# A nanobody interface with a DUF192 domain-containing protein

Target, a DUF192 domain-containing protein from Methylophilus (possibly a single domain of it): MKVMILHSQRTIVSTLNVAEGYFSRLRGLMFRKALNSGEGLLIKPCKQIHTHFMRFPIDAIFMDHKNVVIHIEHGLRPWKITPFYKQALSVLEVNQGCAVDINLGDTLEIVK

Starting nanobody (VHH): QVQLVESGGGLVQAGGSLRLSCAASGRIYIILIAGWFRQAPGKERDIVAAITADSSTTYYADSVKGRFTISRDNAKNTVYLQMNSLKPEDTAVYYCNALLINLRTGRFEDSWGQGTQVTVSS

Backbone model:
Amino acid sequence: MKVMILHSQRTIVSTLNVAEGYFSRLRGLMFRKALNSGEGLLIKPCKQIHTHFMRFPIDAIFMDHKNVVIHIEHGLRPWKITPFYKQALSVLEVNQGCAVDINLGDTLEIVK
Amino acid sequence: QVQLVESGGGLVQAGGSLRLSCAASGRIYIILIAGWFRQAPGKERDIVAAITADSSTTYYADSVKGRFTISRDNAKNTVYLQMNSLKPEDTAVYYCNALLINLRTGRFEDSWGQGTQVTVSS
């Protein structure tokens, strides 16, 4: 699965993993040494994330039920939490710097 | 706001032991992940040890492996750091950090203790 920016058709994730179970959502990217190039993790449902036990910083993209970007945490470091975003339904986690071309209000499209 | 209450610091001779405790206040807060950090004067705050809710995963900084043990008592919502074979370089302010879940709201909260001084004399 891939993730693309709707308006530009630019691919931001070429290899998407999805976490939907309670424990997989809590675990997220814990203990991993790195995300590979083009790799992303979609956590759904999700209104808030943590980075405890993470080994690298990430960009975290919060989206509503229509995959519209409502908040972006750029360069979120290990051992942090984000605010709780009431309107969020999912969070896309990518390598630091991968969200630089994404703006609030953009729609992200998940493509098989 | 949840508060973390640290205790157990103090002055000890090299080779001695101390046990730090960190307890979360409030019955609606559950510690999911906890860690101990330390900061010596003029230095940055560094992670010392960390533990997950089910105790299945622990982390130790290389400088403390084999000497320090992190543990938890879920019934007391408390995390411990047993510090053995203490060295003067272990002298620092020790901080507890925890990721908690608020059972009423389902929200994560991140909290830091106020710090407890550990001083190891030679």
């Amino acid at each position: 699965m891939k993730v693309m920016i709707l308006h530009s058709q630019r691919t931001i994730v070429s290899t998407l993993n999805v976490a939907e179970g309670y424990f997989s959502r809590l675990r997220g990217l814990m203990f991993r040494k790195a995300l590979n190039s083009g790799e992303g993790l979609l956590i759904k449902p999700c209104k808030q994330i943590h980075t405890h036990f993470m080994r690298f910083p990430i960009d975290a993209i919060f989206m509503d039920h229509k995959n519209v970007v409502i908040h972006i945490e750029h360069g979120l470091r290990p051992w942090k939490i984000t605010p709780f975003y009431k309107q969020a339904l999912s969070v896309l986690e990518v390598n630091q710097g991968c969200a630089v071309d994404i703006n609030l209000g953009d729609t992200l499209e998940i493509v098989k | 706001q949840v508060q973390l209450v640290e205790s157990g610091g103090g002055l000890v001779q090299a080779g001695g032991s101390l046990r730090l405790s960190c307890a979360a206040s409030g019955r609606i807060y559950i510690i999911l992940i906890a860690g101990w950090f330390r900061q010596a004067p003029g230095k940055e705050r560094d992670i010392v040890a960390a533990i997950t809710a089910d105790s299945s995963t622990t982390y130790y900084a290389d400088s403390v492996k084999g000497r320090f043990t992190i543990s938890r008592d879920n019934a007391k919502n408390t995390v411990y750091l047993q510090m053995n074979s203490l060295k003067p370089e272990d002298t620092a302010v020790y901080y507890c950090n925890a990721l908690l879940i608020n059972l009423r709201t389902g929200r994560f909260e991140d909290s830091w203790g106020q710090g407890t001084q550990v001083t190891v004399s030679s």

The site combined helical Leu26 of the target with loop residues including Met30, Phe31, Gln48, Ile49, His50, His52, Phe53, Trp79, Ile81 and Phe84. The binder met it with all three CDRs and part of its framework. Residues are numbered sequentially along each chain, not by an antibody scheme.

All structures and binding changes were computed, and none was measured in the laboratory. Each trial mutated the best binder so far, called the reference, and was compared with it.

## The CDR loops near target His52 and Phe31

In trial 1, Ser56→Gly + Asn97→Thr gave a binder predicted to be stronger. Position 56 in CDR2 made no steady contact in either form. In CDR3, Asn97 had hydrogen-bonded to target His52, whereas Thr97 rested against target Trp79. Binder Leu32 and Ile33 also reached target Leu26, although Ile33 lost other contacts. Neither mutation could be credited alone, and both were carried into the new reference.

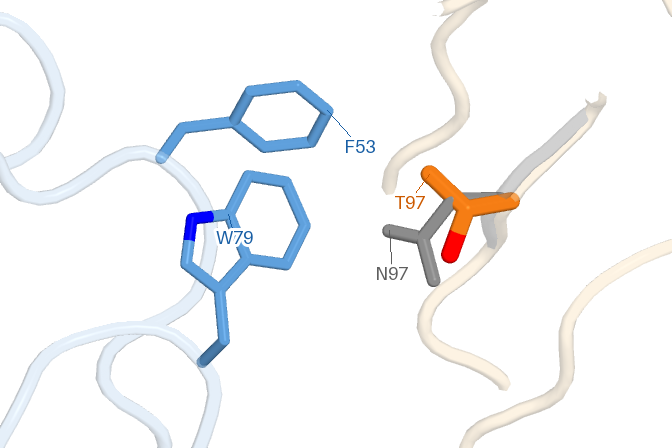
Asn97→Thr near target Phe53 and Trp79, with the old binder laid onto the new pose (old side chain gray, new orange, target residues blue). The close-ups each come from a single predicted structure, whose polar contacts are dashed; the text follows the consensus of the predictions, so the two can differ.

The Thr57→Ile + Asp110→Leu variant of trial 2 was predicted to be far less able to bind. In the reference, CDR2 Thr57 hydrogen-bonded to target Arg27 and touched Phe31, while CDR3 Asp110 hydrogen-bonded to target His52 and lay against Ile81. Both replacements removed polar groups, and the variant could not be placed reliably.

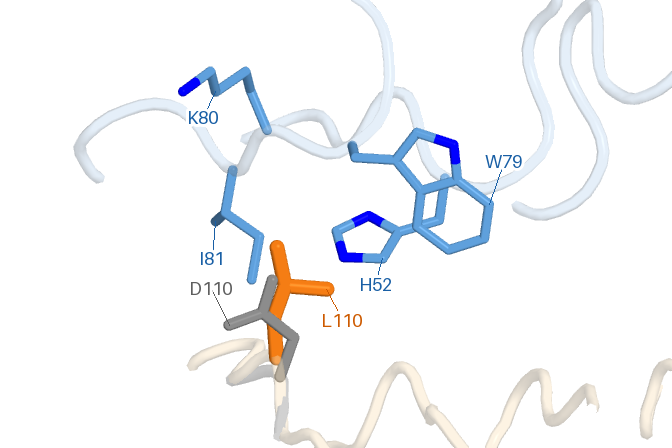
Asp110→Leu near target His52, Trp79, Lys80 and Ile81, with the variant laid onto the earlier pose.

Judged against the reference, Leu32→Phe + Asp54→Glu in trial 3 left predicted binding about the same. The pose shifted, and CDR1 position 32 exchanged target Leu26 for Met30 and His50. CDR2 Asp54 had touched target Phe23 and formed a salt bridge with Arg27, but Glu54 only grazed Phe23. Gains and losses may have cancelled, and the reference was kept.

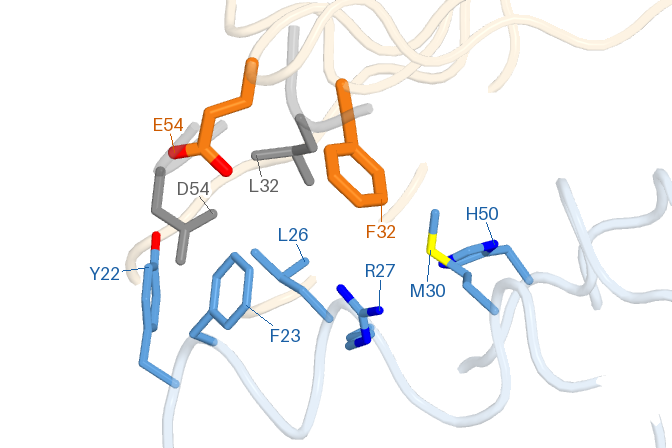
Leu32→Phe + Asp54→Glu with target Tyr22, Phe23, Leu26, Arg27, Met30 and His50.

When Leu32→Phe + Tyr59→Trp was made in trial 4, the binder was expected to bind worse. Phe32 stayed on target Leu26, but CDR2 Trp59 lost the tyrosine's contact with target Phe31. The bulkier indole may have fitted poorly, although the pairing left the cause uncertain.

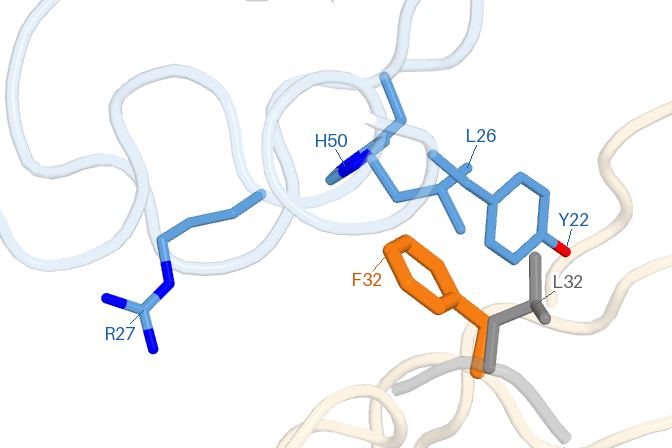
Leu32→Phe with target Tyr22, Leu26, Arg27 and His50.

With Asp110→Leu applied alone in trial 5, predicted binding was greatly reduced. No dependable pose emerged, so this mutation sufficed for a loss like that of trial 2. Leucine cannot reproduce the aspartate's hydrogen bond to target His52, suggesting that a nonpolar side chain did not suit this position.

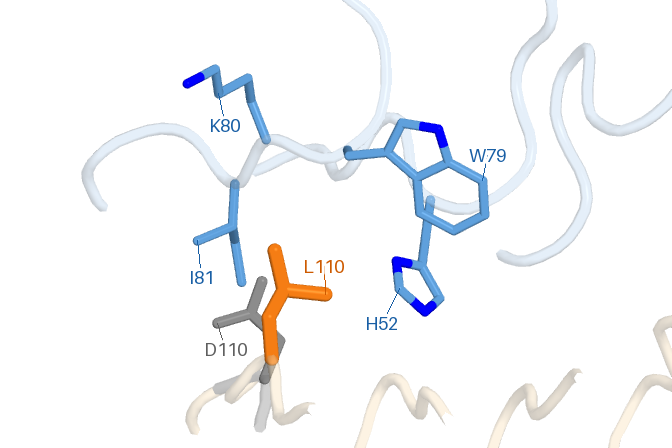
Asp110→Leu with target His52, Trp79, Lys80 and Ile81.

In silico, the affinity of the Thr57→Ile variant of trial 6 declined relative to the reference. Isoleucine preserved the contact with target Phe31 but lost the hydrogen bond to target Arg27. The threonine hydroxyl was apparently worth more than extra hydrocarbon.

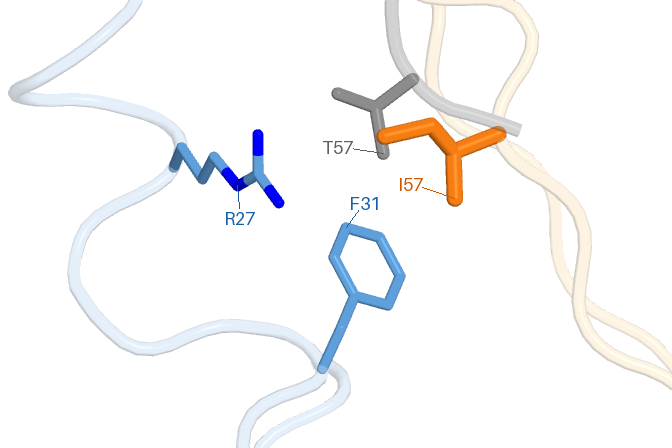
Thr57→Ile with target Arg27 and Phe31.

## CDR3 and CDR1 around the target histidines

Swapping in Leu99→Asp in trial 7 produced a much weaker binder in the prediction. Leu99 of CDR3 had nestled against target His50, His52 and Ile81, and the variant had no reliable placement. A short carboxylate would cover these side chains poorly and be costly to shield from water.

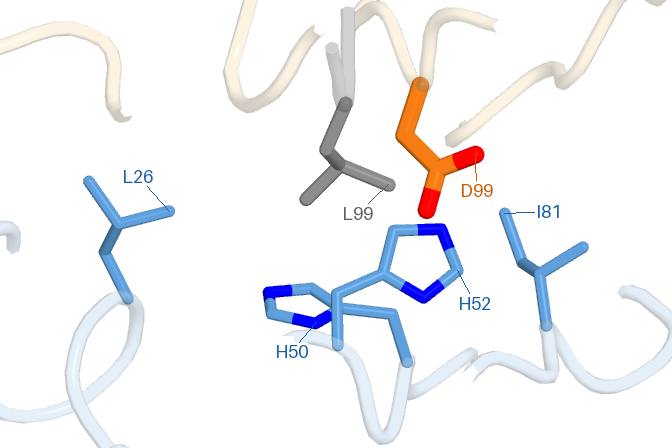
Leu99→Asp with target Leu26, His50, His52 and Ile81.

The Ile33→Leu + Asp110→Asn variant of trial 8 was computed to be much less able to bind. CDR1 Leu33 still met target Leu26, Met30 and Phe53, and Asn110 retained the His52 hydrogen bond and Ile81 contact. Elsewhere, binder Leu99 lost target Ile81 and binder Phe108 lost target Leu26. These modest changes did not readily explain so large a drop, which could have reflected altered branching at 33, lost charge at 110, or both.

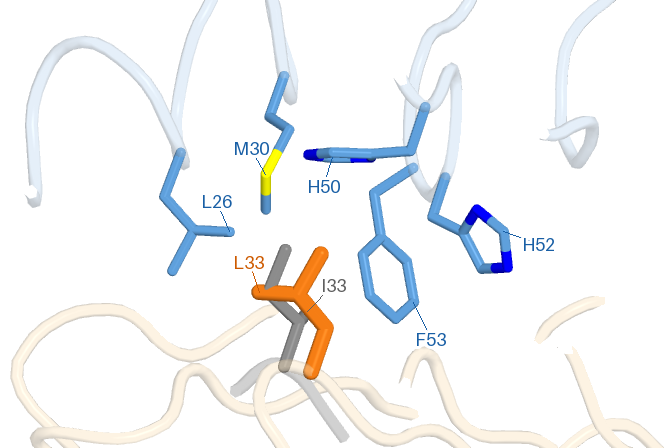
Ile33→Leu with target Leu26, Met30, His50, His52 and Phe53.

Relative to the reference, Ile33→Tyr + Glu109→Phe in trial 9 conferred diminished predicted binding. In a shifted pose, Tyr33 left target Leu26 and Met30 for His52 and Trp79 while keeping Phe53. CDR3 position 109 only brushed target Ile81 before and after. The larger ring at 33 may have displaced the binder, but its effect was not isolated.

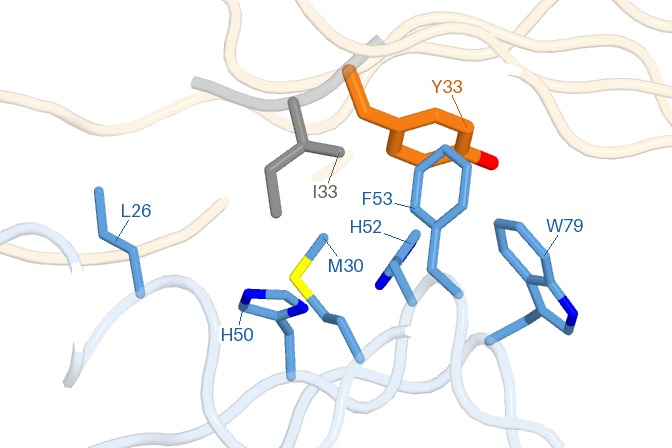
Ile33→Tyr with target Leu26, Met30, His50, His52, Phe53 and Trp79.

Once Leu99→Arg was made in trial 10, the binder was expected to bind far worse. The leucine's packing on target His50, His52 and Ile81 gave way to an uncertain pose. With both charges now faring badly, the patch seemed to prefer a neutral side chain.

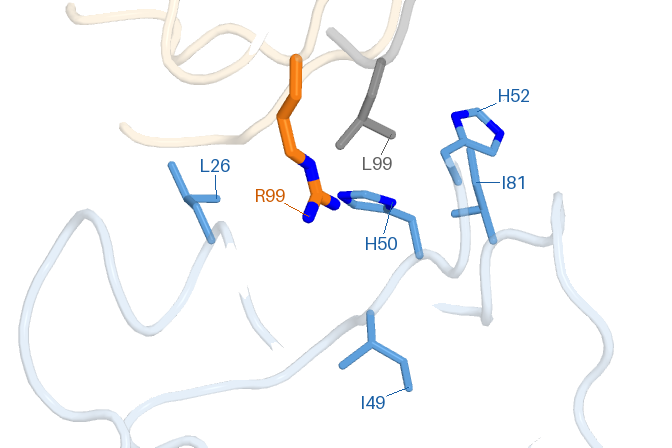
Leu99→Arg with target Leu26, Ile49, His50, His52 and Ile81.

With Ala34→Met applied in trial 11, predicted binding was enhanced. CDR1 Ala34 had scarcely touched target Phe53, and Met34 had no steady target contact, but the pose shifted. Framework Glu44 gained a salt bridge with target Arg77, framework Ile47 met target Trp79, and binder Ile33 traded target Leu26 and Met30 for His52. Methionine probably acted indirectly, perhaps through packing within the nanobody. This variant became the reference.

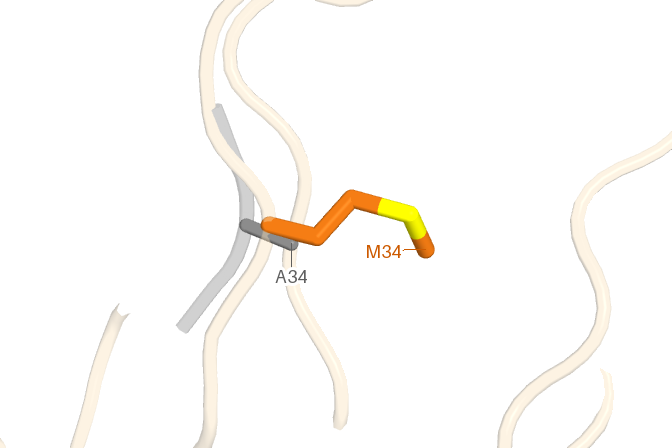
Ala34→Met, with the old binder laid onto the new pose and no target residue close enough to be drawn.

## The start of CDR2 and the CDR3 contact patch

In silico, the affinity of the Ile51→Trp variant of trial 12 fell far below that of the reference. Either side chain at this CDR2 position only skimmed target Phe53, yet the salt bridge from binder Glu44 to target Arg77 disappeared. Direct contacts explained little; tryptophan may have crowded the nanobody's own structure.

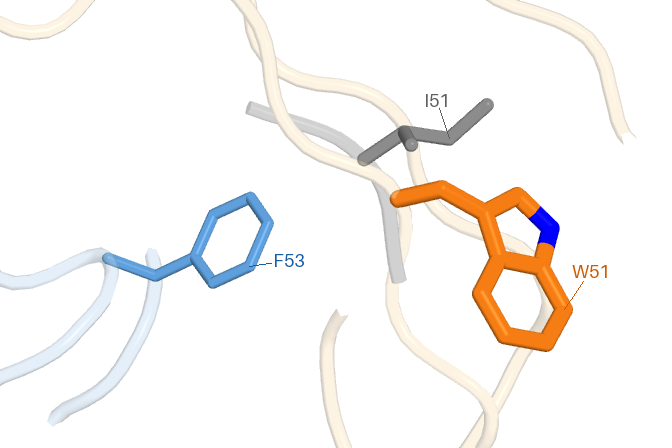
Ile51→Trp with target Phe53.

Introducing Phe108→Asp in trial 13 gave a binder modelled as much weaker. The CDR3 phenylalanine had covered target Leu26, Gln48, Ile49 and His50. Aspartate kept the Gln48 contact, including its backbone hydrogen bond, and touched target Ile81, but lost the other partners. The hydrogen bond apparently could not compensate for the ring's broad nonpolar surface.

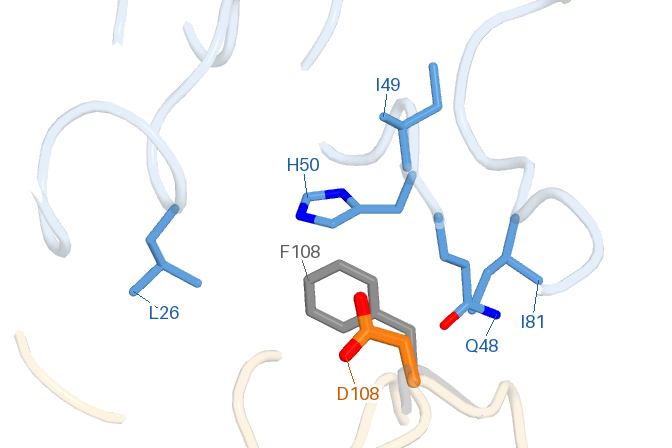
Phe108→Asp with target Leu26, Gln48, Ile49, His50 and Ile81.

The Leu99→Asn variant of trial 14 was predicted to be less able to bind. Asn99 touched and hydrogen-bonded to target His52 but gave up His50 and Ile81. Binder Asp110 also recovered its hydrogen bond to target His52, which this reference lacked. A neutral amide thus seemed less disruptive than a charge, but the added hydrogen bonds did not replace leucine's packing.

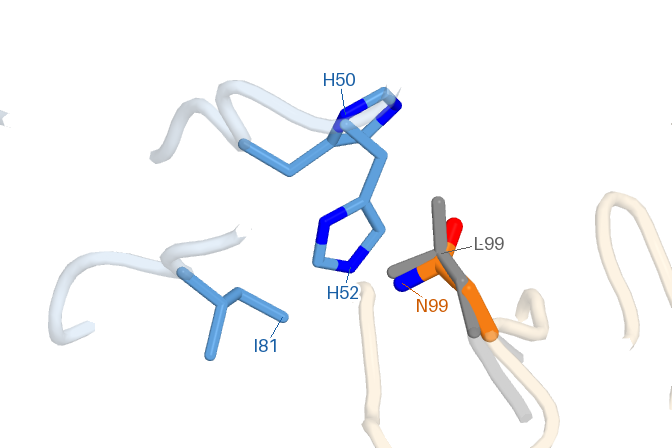
Leu99→Asn with target His50, His52 and Ile81.

## CDR2 against target Phe53

Compared with the reference, Thr52→Leu + Asp54→Ser in trial 15 conferred essentially no change in predicted binding. Binder Leu52 added target Phe31 to the threonine's contact with Phe53, while position 54 had no steady partner in either form. The extra packing brought no net benefit, and neither mutation was retained.

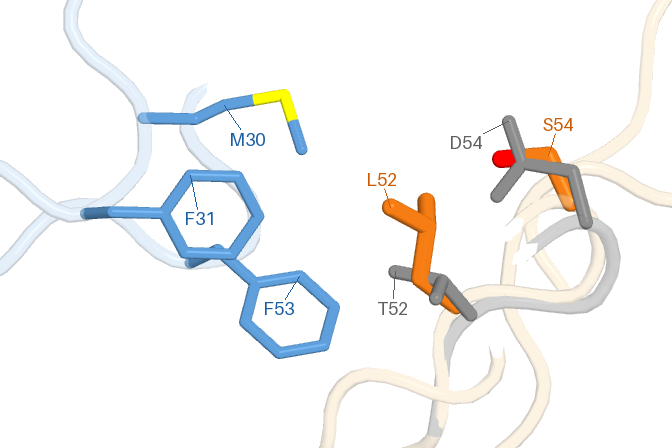
Thr52→Leu + Asp54→Ser with target Met30, Phe31 and Phe53.

When Thr52→Ile was made in trial 16, the binder was expected to bind worse. Isoleucine reached target Phe31 and Phe53, just as leucine had, so contacts did not account for the difference. Side-chain shape or the earlier accompanying Ser54 might have mattered.

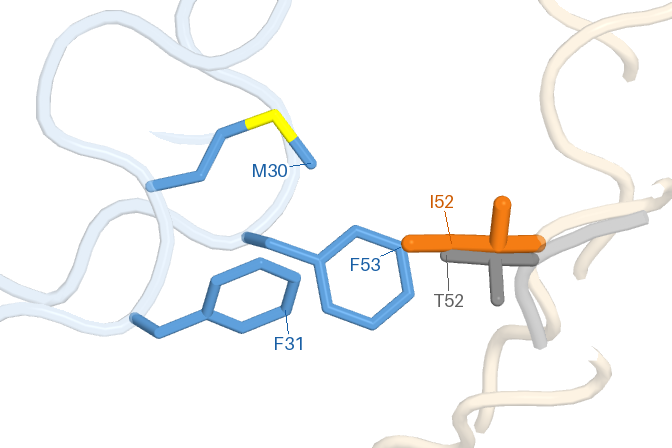
Thr52→Ile with target Met30, Phe31 and Phe53.

With Tyr59→Glu applied in trial 17, predicted binding was reduced. In this reference, Tyr59 lay against target Phe53 and Trp79. Glutamate kept Phe53 and formed a salt bridge with target Arg55, but lost Trp79. An exposed ion pair was probably a poor exchange for aromatic packing.

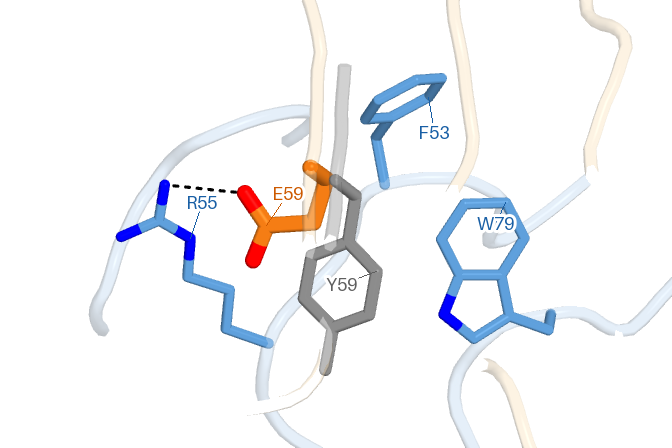
Tyr59→Glu with target Phe53, Arg55 and Trp79.

The computed affinity of the Thr52→Phe variant of trial 18 declined relative to the reference. The ring extended the contact from target Phe53 to Met30 and Phe31. Since no larger hydrophobic residue had helped here, threonine's small size or hydroxyl may have suited the loop.

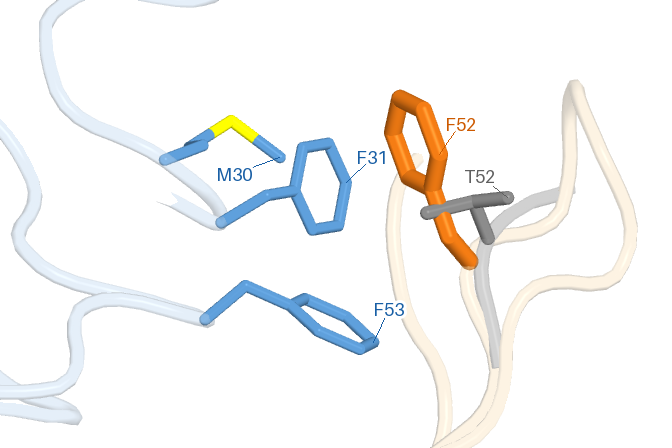
Thr52→Phe with target Met30, Phe31 and Phe53.

Swapping in Thr58→Leu in trial 19 yielded a weaker predicted binder. Both residues made only glancing contact with target Phe53, leaving the loss unexplained by the interface.

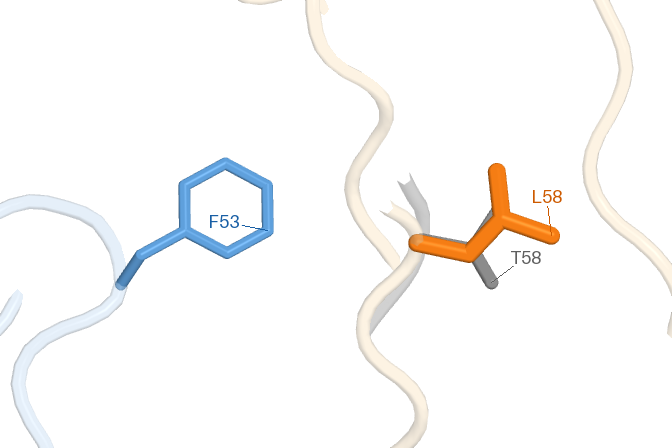
Thr58→Leu with target Phe53.

## The interface as a whole

The best design came from trial 11 and carried Ala34→Met + Ser56→Gly + Asn97→Thr. It was predicted to bind far better than the starting nanobody, although its modelled interface was only moderately confident.

Final nanobody: QVQLVESGGGLVQAGGSLRLSCAASGRIYIILIMGWFRQAPGKERDIVAAITADSGTTYYADSVKGRFTISRDNAKNTVYLQMNSLKPEDTAVYYCTALLINLRTGRFEDSWGQGTQVTVSS

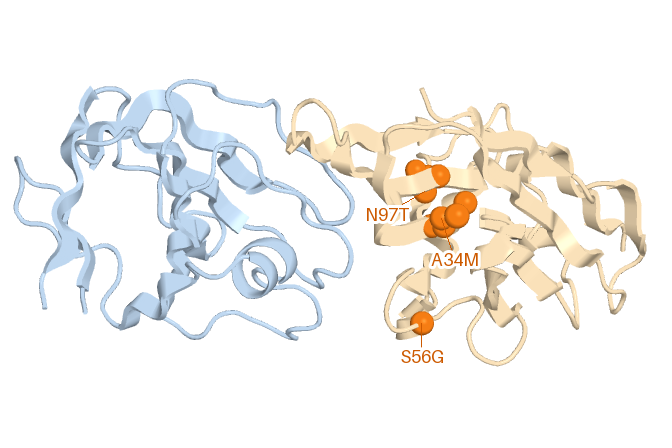
The final complex, with the target pale blue, the binder pale orange and side chains that differ from the start shown as orange spheres.

The predictions favored a binder that covered the target's histidines and neighboring nonpolar residues with hydrophobic side chains. They favored leucine at binder position 99, against target His50, His52 and Ile81, and an aromatic ring at 108, against target Leu26 and residues 48 to 50. Aspartate was preferred to leucine at 110, even though its hydrogen bond to target His52 was absent from the final model.

Target Phe53 and Trp79 formed a second patch, met collectively by binder Ile33, Phe37, Ile47, Ala50, Thr52 and Tyr59, with a salt bridge from binder Glu44 to target Arg77 nearby. Here the predictions favored tyrosine at 59, small polar threonines at 52, 57 and 58, and methionine as apparent support at 34, along with the jointly tested Gly56 and Thr97. They disfavored charge at 99 or 108, tryptophan at 51, and trading established packing for new polar bonds. Simply enlarging CDR2 side chains to touch more of the target brought no predicted gain.